# Substitutions in a minibinder against a bacterial DUF3455 domain-containing protein

Target, a bacterial DUF3455 domain-containing protein: MLSFPATAKGVQIYECRVKKDTTAQYEWVLRAPEADLFDGRGKRIGRHYGGPTWESSDGSKVIGEVKGSEPSTDAKAIPWLLLQAKTHDGNGIFSRVNIIQRLETVGGKPPAEGCDQSGSGKEVRVPYTAVYYFYASKP

Starting minibinder: SAEEEIERLLEEALRLAKDSPNLKEDVESFKKLIFSQEITEAEKKELIKNLKRLVPFLRRSARRRAAGEISDEDIPDVA

In silico complex, binder last:
Amino acid sequence: MLSFPATAKGVQIYECRVKKDTTAQYEWVLRAPEADLFDGRGKRIGRHYGGPTWESSDGSKVIGEVKGSEPSTDAKAIPWLLLQAKTHDGNGIFSRVNIIQRLETVGGKPPAEGCDQSGSGKEVRVPYTAVYYFYASKP
Amino acid sequence: SAEEEIERLLEEALRLAKDSPNLKEDVESFKKLIFSQEITEAEKKELIKNLKRLVPFLRRSARRRAAGEISDEDIPDVA
Repeated sequence: MLSFPATAKGVQIYECRVKKDTTAQYEWVLRAPEADLFDGRGKRIGRHYGGPTWESSDGSKVIGEVKGSEPSTDAKAIPWLLLQAKTHDGNGIFSRVNIIQRLETVGGKPPAEGCDQSGSGKEVRVPYTAVYYFYASKP
Repeated sequence: SAEEEIERLLEEALRLAKDSPNLKEDVESFKKLIFSQEITEAEKKELIKNLKRLVPFLRRSARRRAAGEISDEDIPDVA
């Protein structure tokens, strides 16, 4: 298989932290995604979490590295990404993945409010969906 | 032909990425992946669809970079 999609449904997890090189400005910082992955028929085929890591139910994993970012067509959604595979583990569907795209994003952006001195250290889980496209070498 | 369309889309992608080393590396990776494999006509059609998603991505990036609008702060860290 040269390419295959997976729909992610889950959250982007943000933590409220003091903004770097400031003393009184605060910002939501992305800590990790936490999502289930579904194939085109709606079957759960894996999960997505920090790394960023995509892990299949077959035990294979791929860890990516962001190489590009572009705004979503939905201004309220997290950006579209282009990633290159960095490491692999296990043996299965993700073992030969080289390139990953995050497209068709919905939601996931941090709240506009709630991150200040009184909110420092708080965590929010923001719902998002996206379609990830995986590009793999054939066996 | 599908192969000619794939090559045309890849050359446009390389042109759009030429002044961005990070994006150029990614486009070269796509090209290497594609031409290192024997692919069926159905797979070529799916690839064309995917490349047509890639080209607008690169075009927007090239325009933002030329305008000085690209910021590394908008690229998420490894999470």

All structures and binding effects described here were computed, and none was measured.

## Q37Y

Binder Q37, in the loop after helix 2, lay against target S137 and K138 and hydrogen-bonded to the K138 backbone. With the starting design as the baseline, the predicted outcome for Q37Y was a loss. The mutant could not be placed reliably on the target. Tyrosine is bulkier and lacks glutamine's amide, so it probably could not reproduce the backbone hydrogen bond.

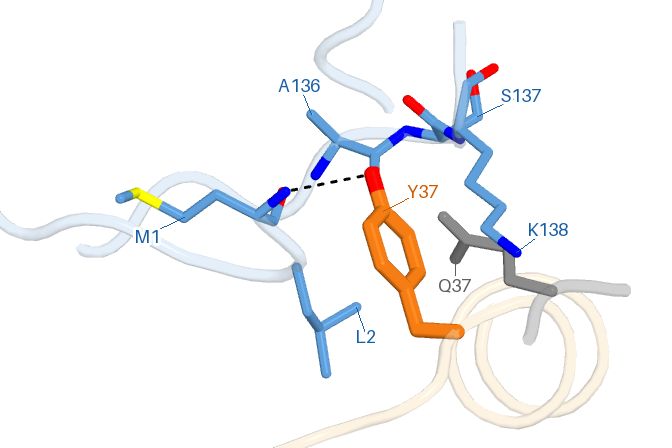
Q37Y beside target S137 and K138, with the old side chain in gray, the new one in orange and target residues in blue. Each close-up shows one of several predicted models, with close polar atoms joined by dashes; some don't hold up in repeat predictions, and the text doesn't count them.

## L54V

Binder L54, on helix 3, rested against L82 on a target strand. The computed change in binding for L54V was a decrease, and no dependable binding mode emerged. Valine is shorter and less comfortable in a helix, so it may have fallen short of target L82.

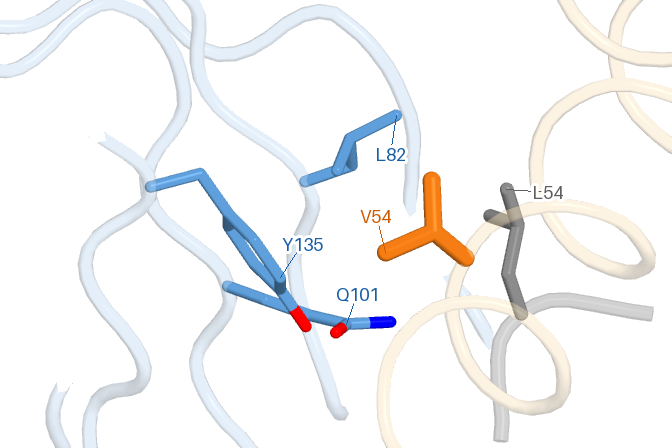
L54V with target L82, Q101 and Y135.

## L23G and D26E

On binder helix 2, L23 only grazed target K67 and G68, while D26 sat against target K67 and L82. In silico, the double mutant's affinity declined relative to the baseline, and its placement was uncertain. Glycine can destabilize a helix, and glutamate carries the same charge farther out than aspartate, but their effects could not be separated.

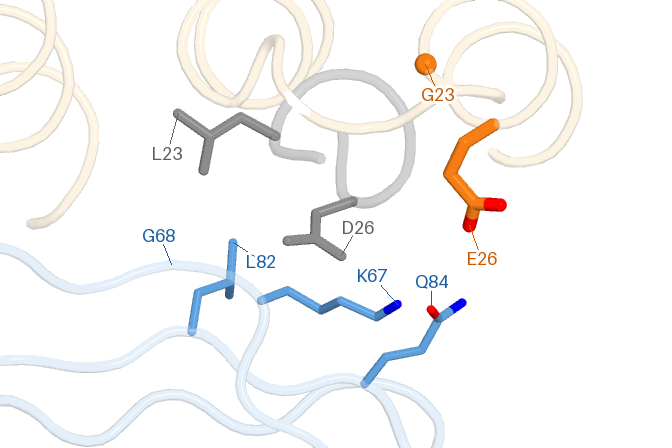
L23G and D26E overlaid on the baseline's pose, near target K67, G68, L82 and Q84.

## N50L

Binder N50, on helix 3, hydrogen-bonded to target S3 and touched target Y135. Introducing N50L increased the predicted affinity, and this mutant became the baseline. Leucine gave up the hydrogen bond but contacted both Y133 and Y135 of the target. Covering these aromatic rings with a nonpolar side chain was apparently worth more than the polar contact.

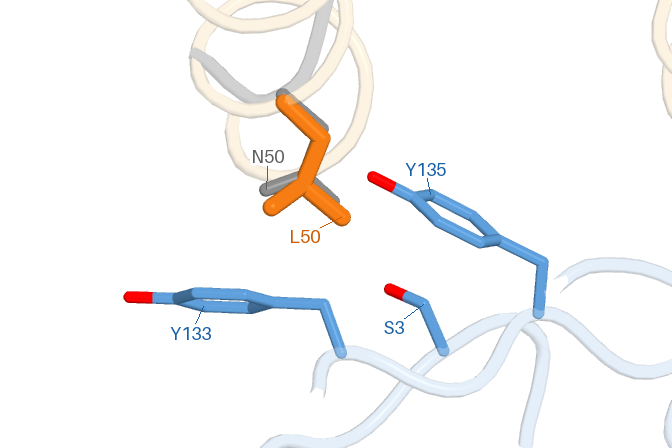
N50L with target S3, Y133 and Y135.

## F57L

Binder F57, on helix 3, spanned target G68, S69 and E70 on one strand and W80, L81 and L82 on its neighbor. The predicted result of F57L was a large loss against the baseline, with no credible bound structure. Leucine is still hydrophobic, which suggests that this site needed the size and flat face of the ring as well.

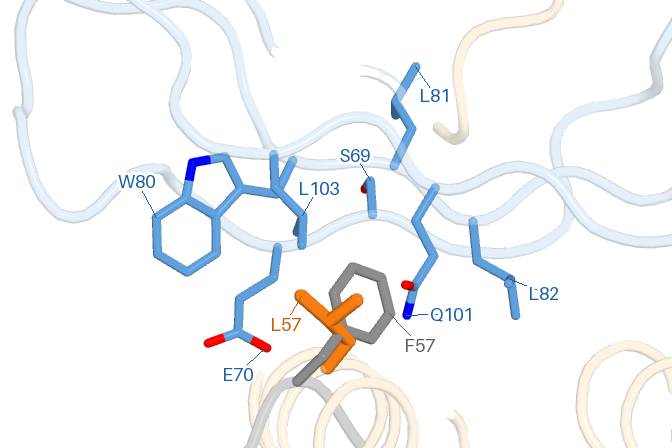
F57L among target S69, E70, W80, L81 and L82.

## L50I

The binder's new L50 lay against target Y133 and Y135. Modelled binding increased with L50I, which was carried forward. Isoleucine kept the Y135 contact but not the one with Y133. Elsewhere, binder E25 reached target Q84, and binder L33 left target N98. The branched shape may have seated the helix better, although the contacts do not clearly explain the gain.

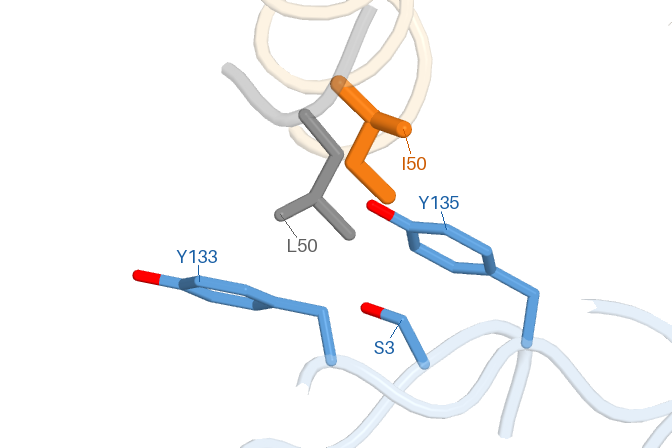
L50I with target S3, Y133 and Y135.

## L23H

Binder L23 made only glancing contact with target K67, G68 and L82. The L23H mutant's computed affinity fell below that of the baseline. Histidine still brushed K67 and G68 but not L82, and binder L47 lost contact with target L2. With so little direct contact at stake, leucine may have mattered mainly for holding the binder's own helices in place.

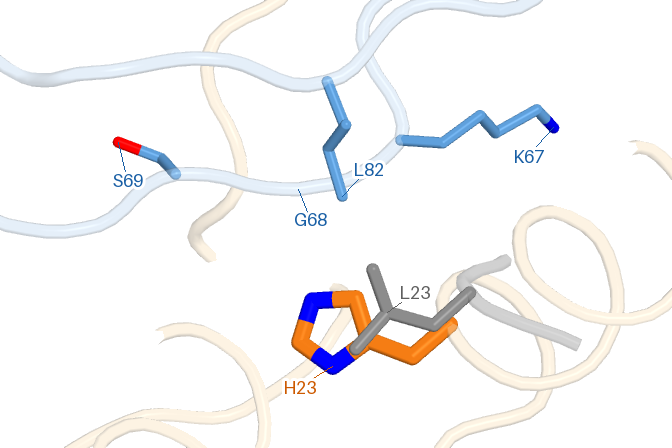
L23H near target K67, G68, S69 and L82.

## P76K

P76, in the binder's C-terminal tail, rested on target V66. Introducing P76K sharply decreased the predicted affinity. The lysine only skimmed target L30, and the whole binder shifted. Binder N22 and E25 let go of target K67, which broke a salt bridge, and E25 also left target Q84.

New contacts from binder R53, F57 and D77 to target Q101, L103 and P79, respectively, did not compensate. Proline probably supplied both a nonpolar surface and a stiff backbone that positioned the tail.

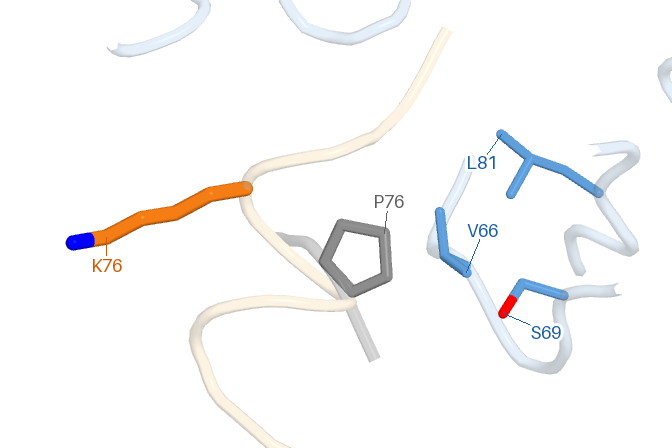
P76K near target V66, S69 and L81.

## V78P

Farther along the tail, binder V78 contacted L30 on a target strand. For V78P, the modelled outcome was a large loss relative to the baseline, and the complex was poorly defined. Proline restricts the backbone and removes its NH, which may have kept the tail from lying along the target.

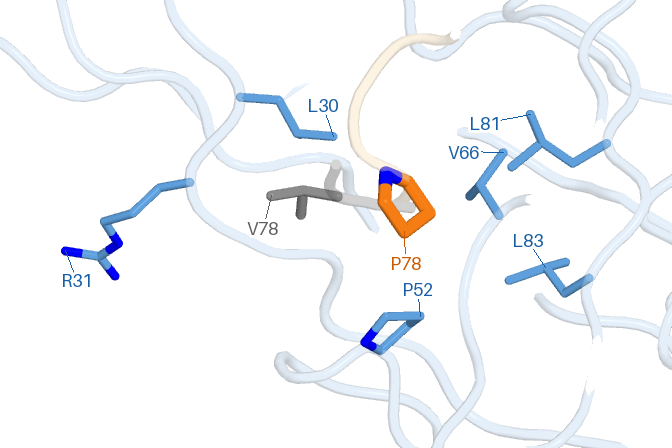
V78P with target L30, R31, P52 and V66.

## I50R

Binder I50 sat against the ring of target Y135. Predicted binding dropped steeply with I50R, and no trustworthy pose was found. Arginine can stack on tyrosine, but a long, charged side chain was probably hard to accommodate where leucine and isoleucine had done well.

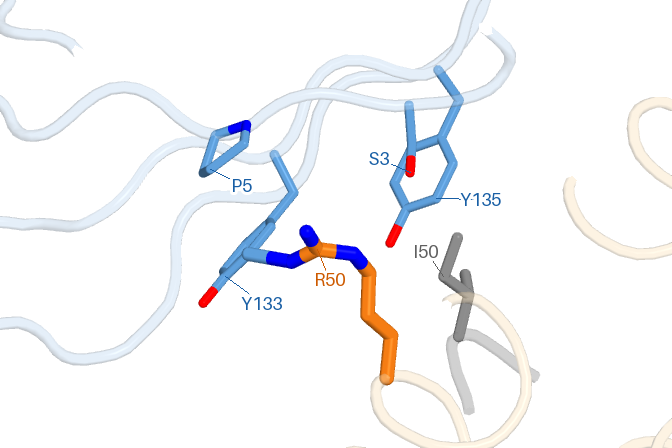
I50R with target S3, P5, Y133 and Y135.

## L23V and I50Q

This mutant changed binder L23, at the fringe of target K67, G68 and L82, together with binder I50, next to target Y135. In silico, its affinity declined far below the baseline's, without a reliable docked structure. A polar glutamine being unwelcome would fit the other results at position 50, but valine at 23 could also have contributed.

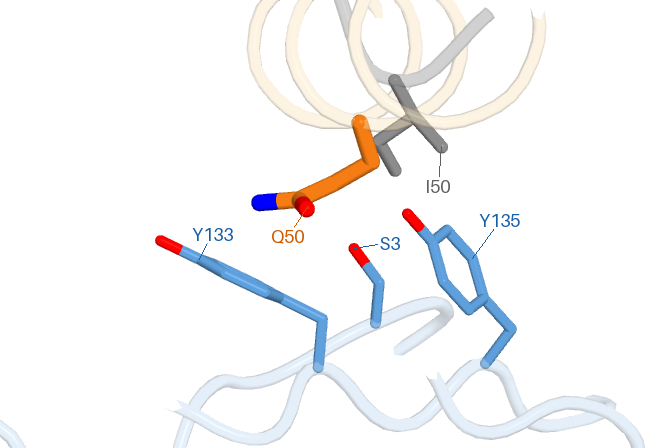
I50Q, from the double mutant, with target S3, Y133 and Y135.

## L23M and F57E

Here the lightly engaged binder L23 was replaced along with F57, whose ring covered the target strands around G68 and W80. Introducing the pair greatly decreased the expected affinity and left the binding mode unresolved. F57E is the likelier cause, since it put a charge on a largely nonpolar patch beside target E70, and even leucine had fared badly there. L23M was not tested alone.

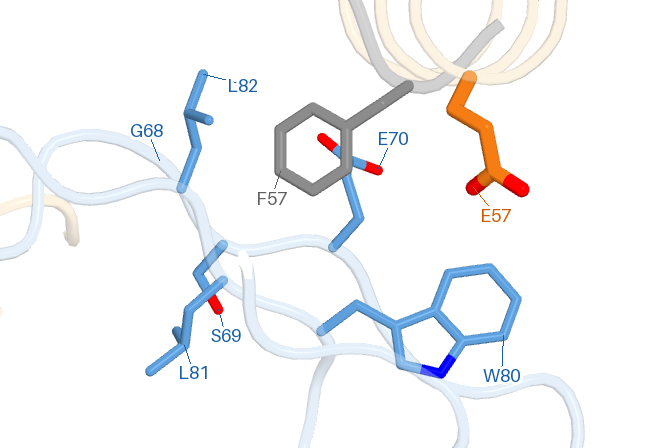
F57E overlaid on the baseline's pose, with target G68, S69, E70, W80, L81 and L82.

## L33R and E46D

Binder L33, on helix 2, lay along target Y135, A136 and S137, while binder E46, on helix 3, just reached target S3. The predicted outcome was a large loss compared with the baseline, and no convincing complex formed. Arginine put a charge on a nonpolar contact and aspartate shortened the reach toward S3, so either could have hurt.

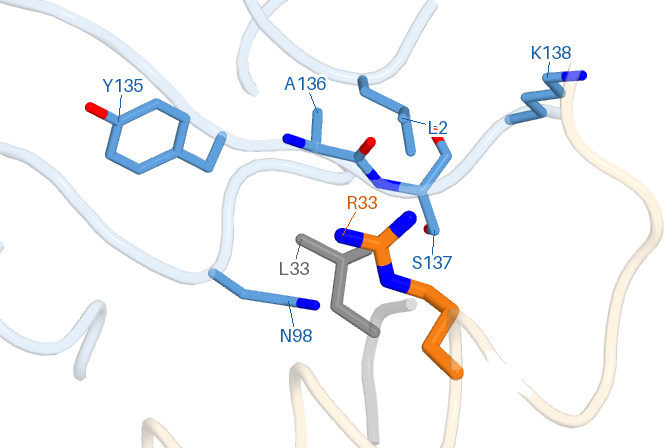
L33R overlaid on the baseline's pose, near target N98, Y135, A136, S137 and K138.

## L33T

This time binder L33, with its contacts to target Y135, A136 and S137, was changed alone. The computed change in binding was a large decrease, again without a dependable pose. Threonine is shorter, more polar and a poorer helix former. Both replacements at this position were consistent with a need for leucine's nonpolar bulk.

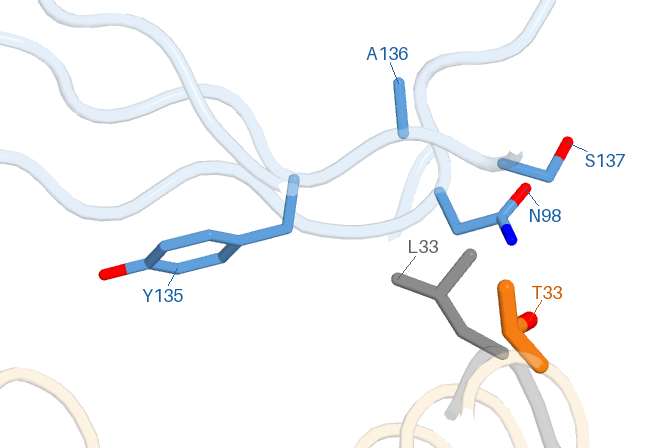
L33T overlaid on the baseline's pose, near target N98, Y135, A136 and S137.

## F30L

Binder F30, on helix 2, contacted target I99 and Y135. The F30L mutant's modelled affinity improved over the baseline, so the substitution was kept. Leucine retained I99 and gave up Y135. Meanwhile, binder E43 gained contact with target K138, and binder E46 settled against target S3 with a hydrogen bond. The smaller side chain may have let helix 3 draw closer to the target.

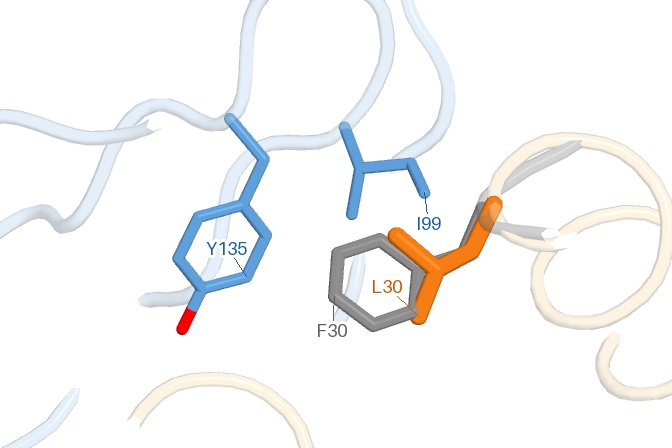
F30L with target I99 and Y135.

## I39L and I75M

Binder I39, in the loop between helices 2 and 3, was only marginally in touch with target L2. Binder I75, in the tail, lay against target V66, K67 and G68. Introducing I39L and I75M increased the predicted affinity, and both entered the baseline.

L39 made fuller contact with target L2, and the longer, flexible M75 extended along the target strand to S69. Both plausibly improved nonpolar packing, but neither was tested separately.

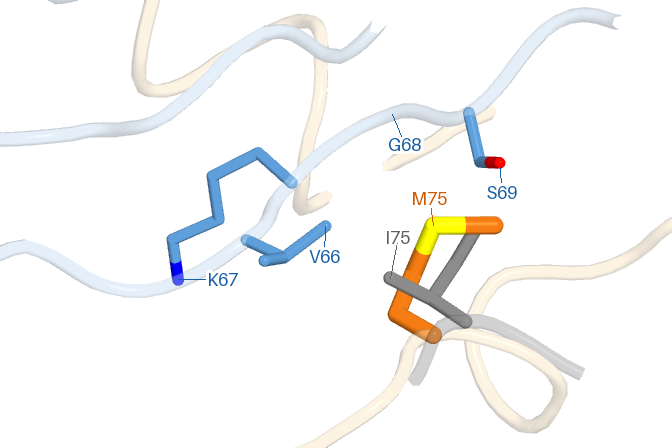
I75M, from the double mutant, along target V66, K67, G68 and S69.

## D77G

Binder D77, in the tail, had only faint contact with target G51 and P52. The modelled outcome for D77G was a large loss against the baseline. Glycine just brushed target V66. The salt bridge from binder E25 to target K67 disappeared, as did the hydrogen bond from binder S29 to target Q84 and the contact of binder E43 with target L2.

Binder L30 and L47 picked up target Y135, and binder I50 picked up target Y133, but these did not make up the difference. Glycine may have loosened the tail and changed how the rest of the binder sat.

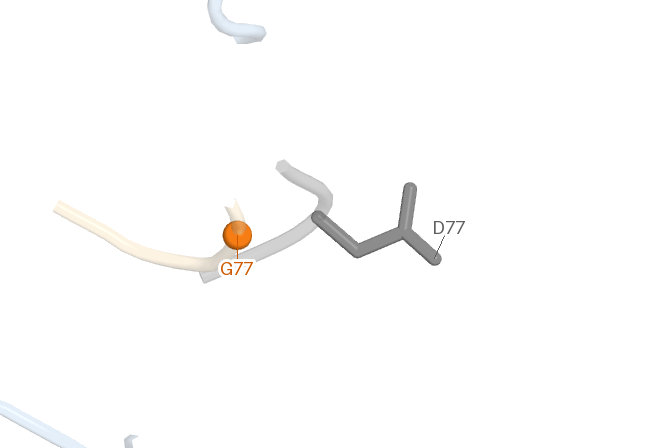
D77G, with no target residue near enough to be drawn.

## L47I

Binder L47, on helix 3, sat at the edge of contact with target L2. Predicted binding was essentially unchanged by L47I, and the baseline kept leucine. Isoleucine engaged L2 more fully, but binder E46 lost its hydrogen bond to target S3, so the two effects may have cancelled.

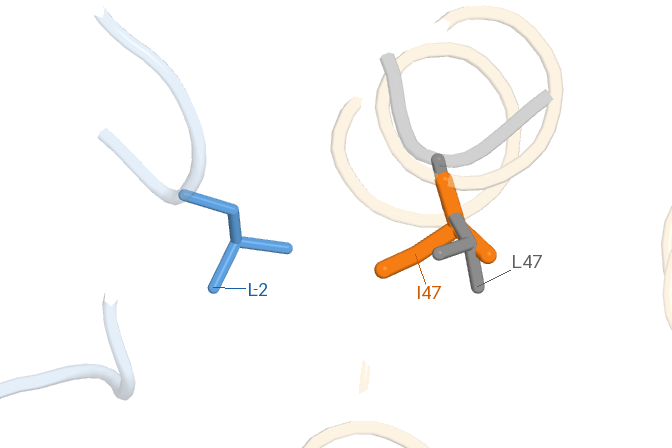
L47I beside target L2.

## The final design

The best design carried F30L, I39L, N50I (by way of leucine) and I75M. It was predicted to bind far better than the starting design, with a confidently modelled interface.

Final sequence: SAEEEIERLLEEALRLAKDSPNLKEDVESLKKLIFSQELTEAEKKELIKILKRLVPFLRRSARRRAAGEISDEDMPDVA

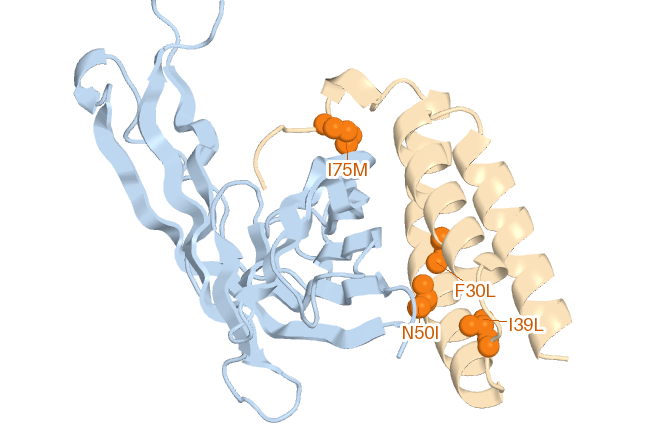
The final complex, with the target in pale blue, the binder in pale orange and the side chains that differ from the start as orange spheres.

## What this target wants from a binder

The predictions favored nonpolar side chains of the right shape across the target's strands. Binder position 57 did best with phenylalanine over target G68 to E70 and W80 to L82. Leucine was preferred at binder 54 against target L82, at 33 along target A136 and S137, and at 30 against target I99. Binder 50, next to target Y135, favored isoleucine, then leucine, over polar or charged residues.

At the edges, the models favored binder Q37 for its hydrogen bond to the target K138 backbone. Binder L39 at target L2 and M75 along target V66 to S69 were favored as a pair. The final model also had salt bridges from binder E25 to target K67, binder E43 to target K138, and binder R60 and R64 to target E70, though those binder positions were never varied.

The predictions argued against shrinking binder L33, L54 or F57, and against placing charge on the nonpolar contacts. They also favored leaving binder L23 and the tail's P76, D77 and V78 alone: even residues with little direct contact appeared to matter, probably by holding the binder in a shape that fits the target.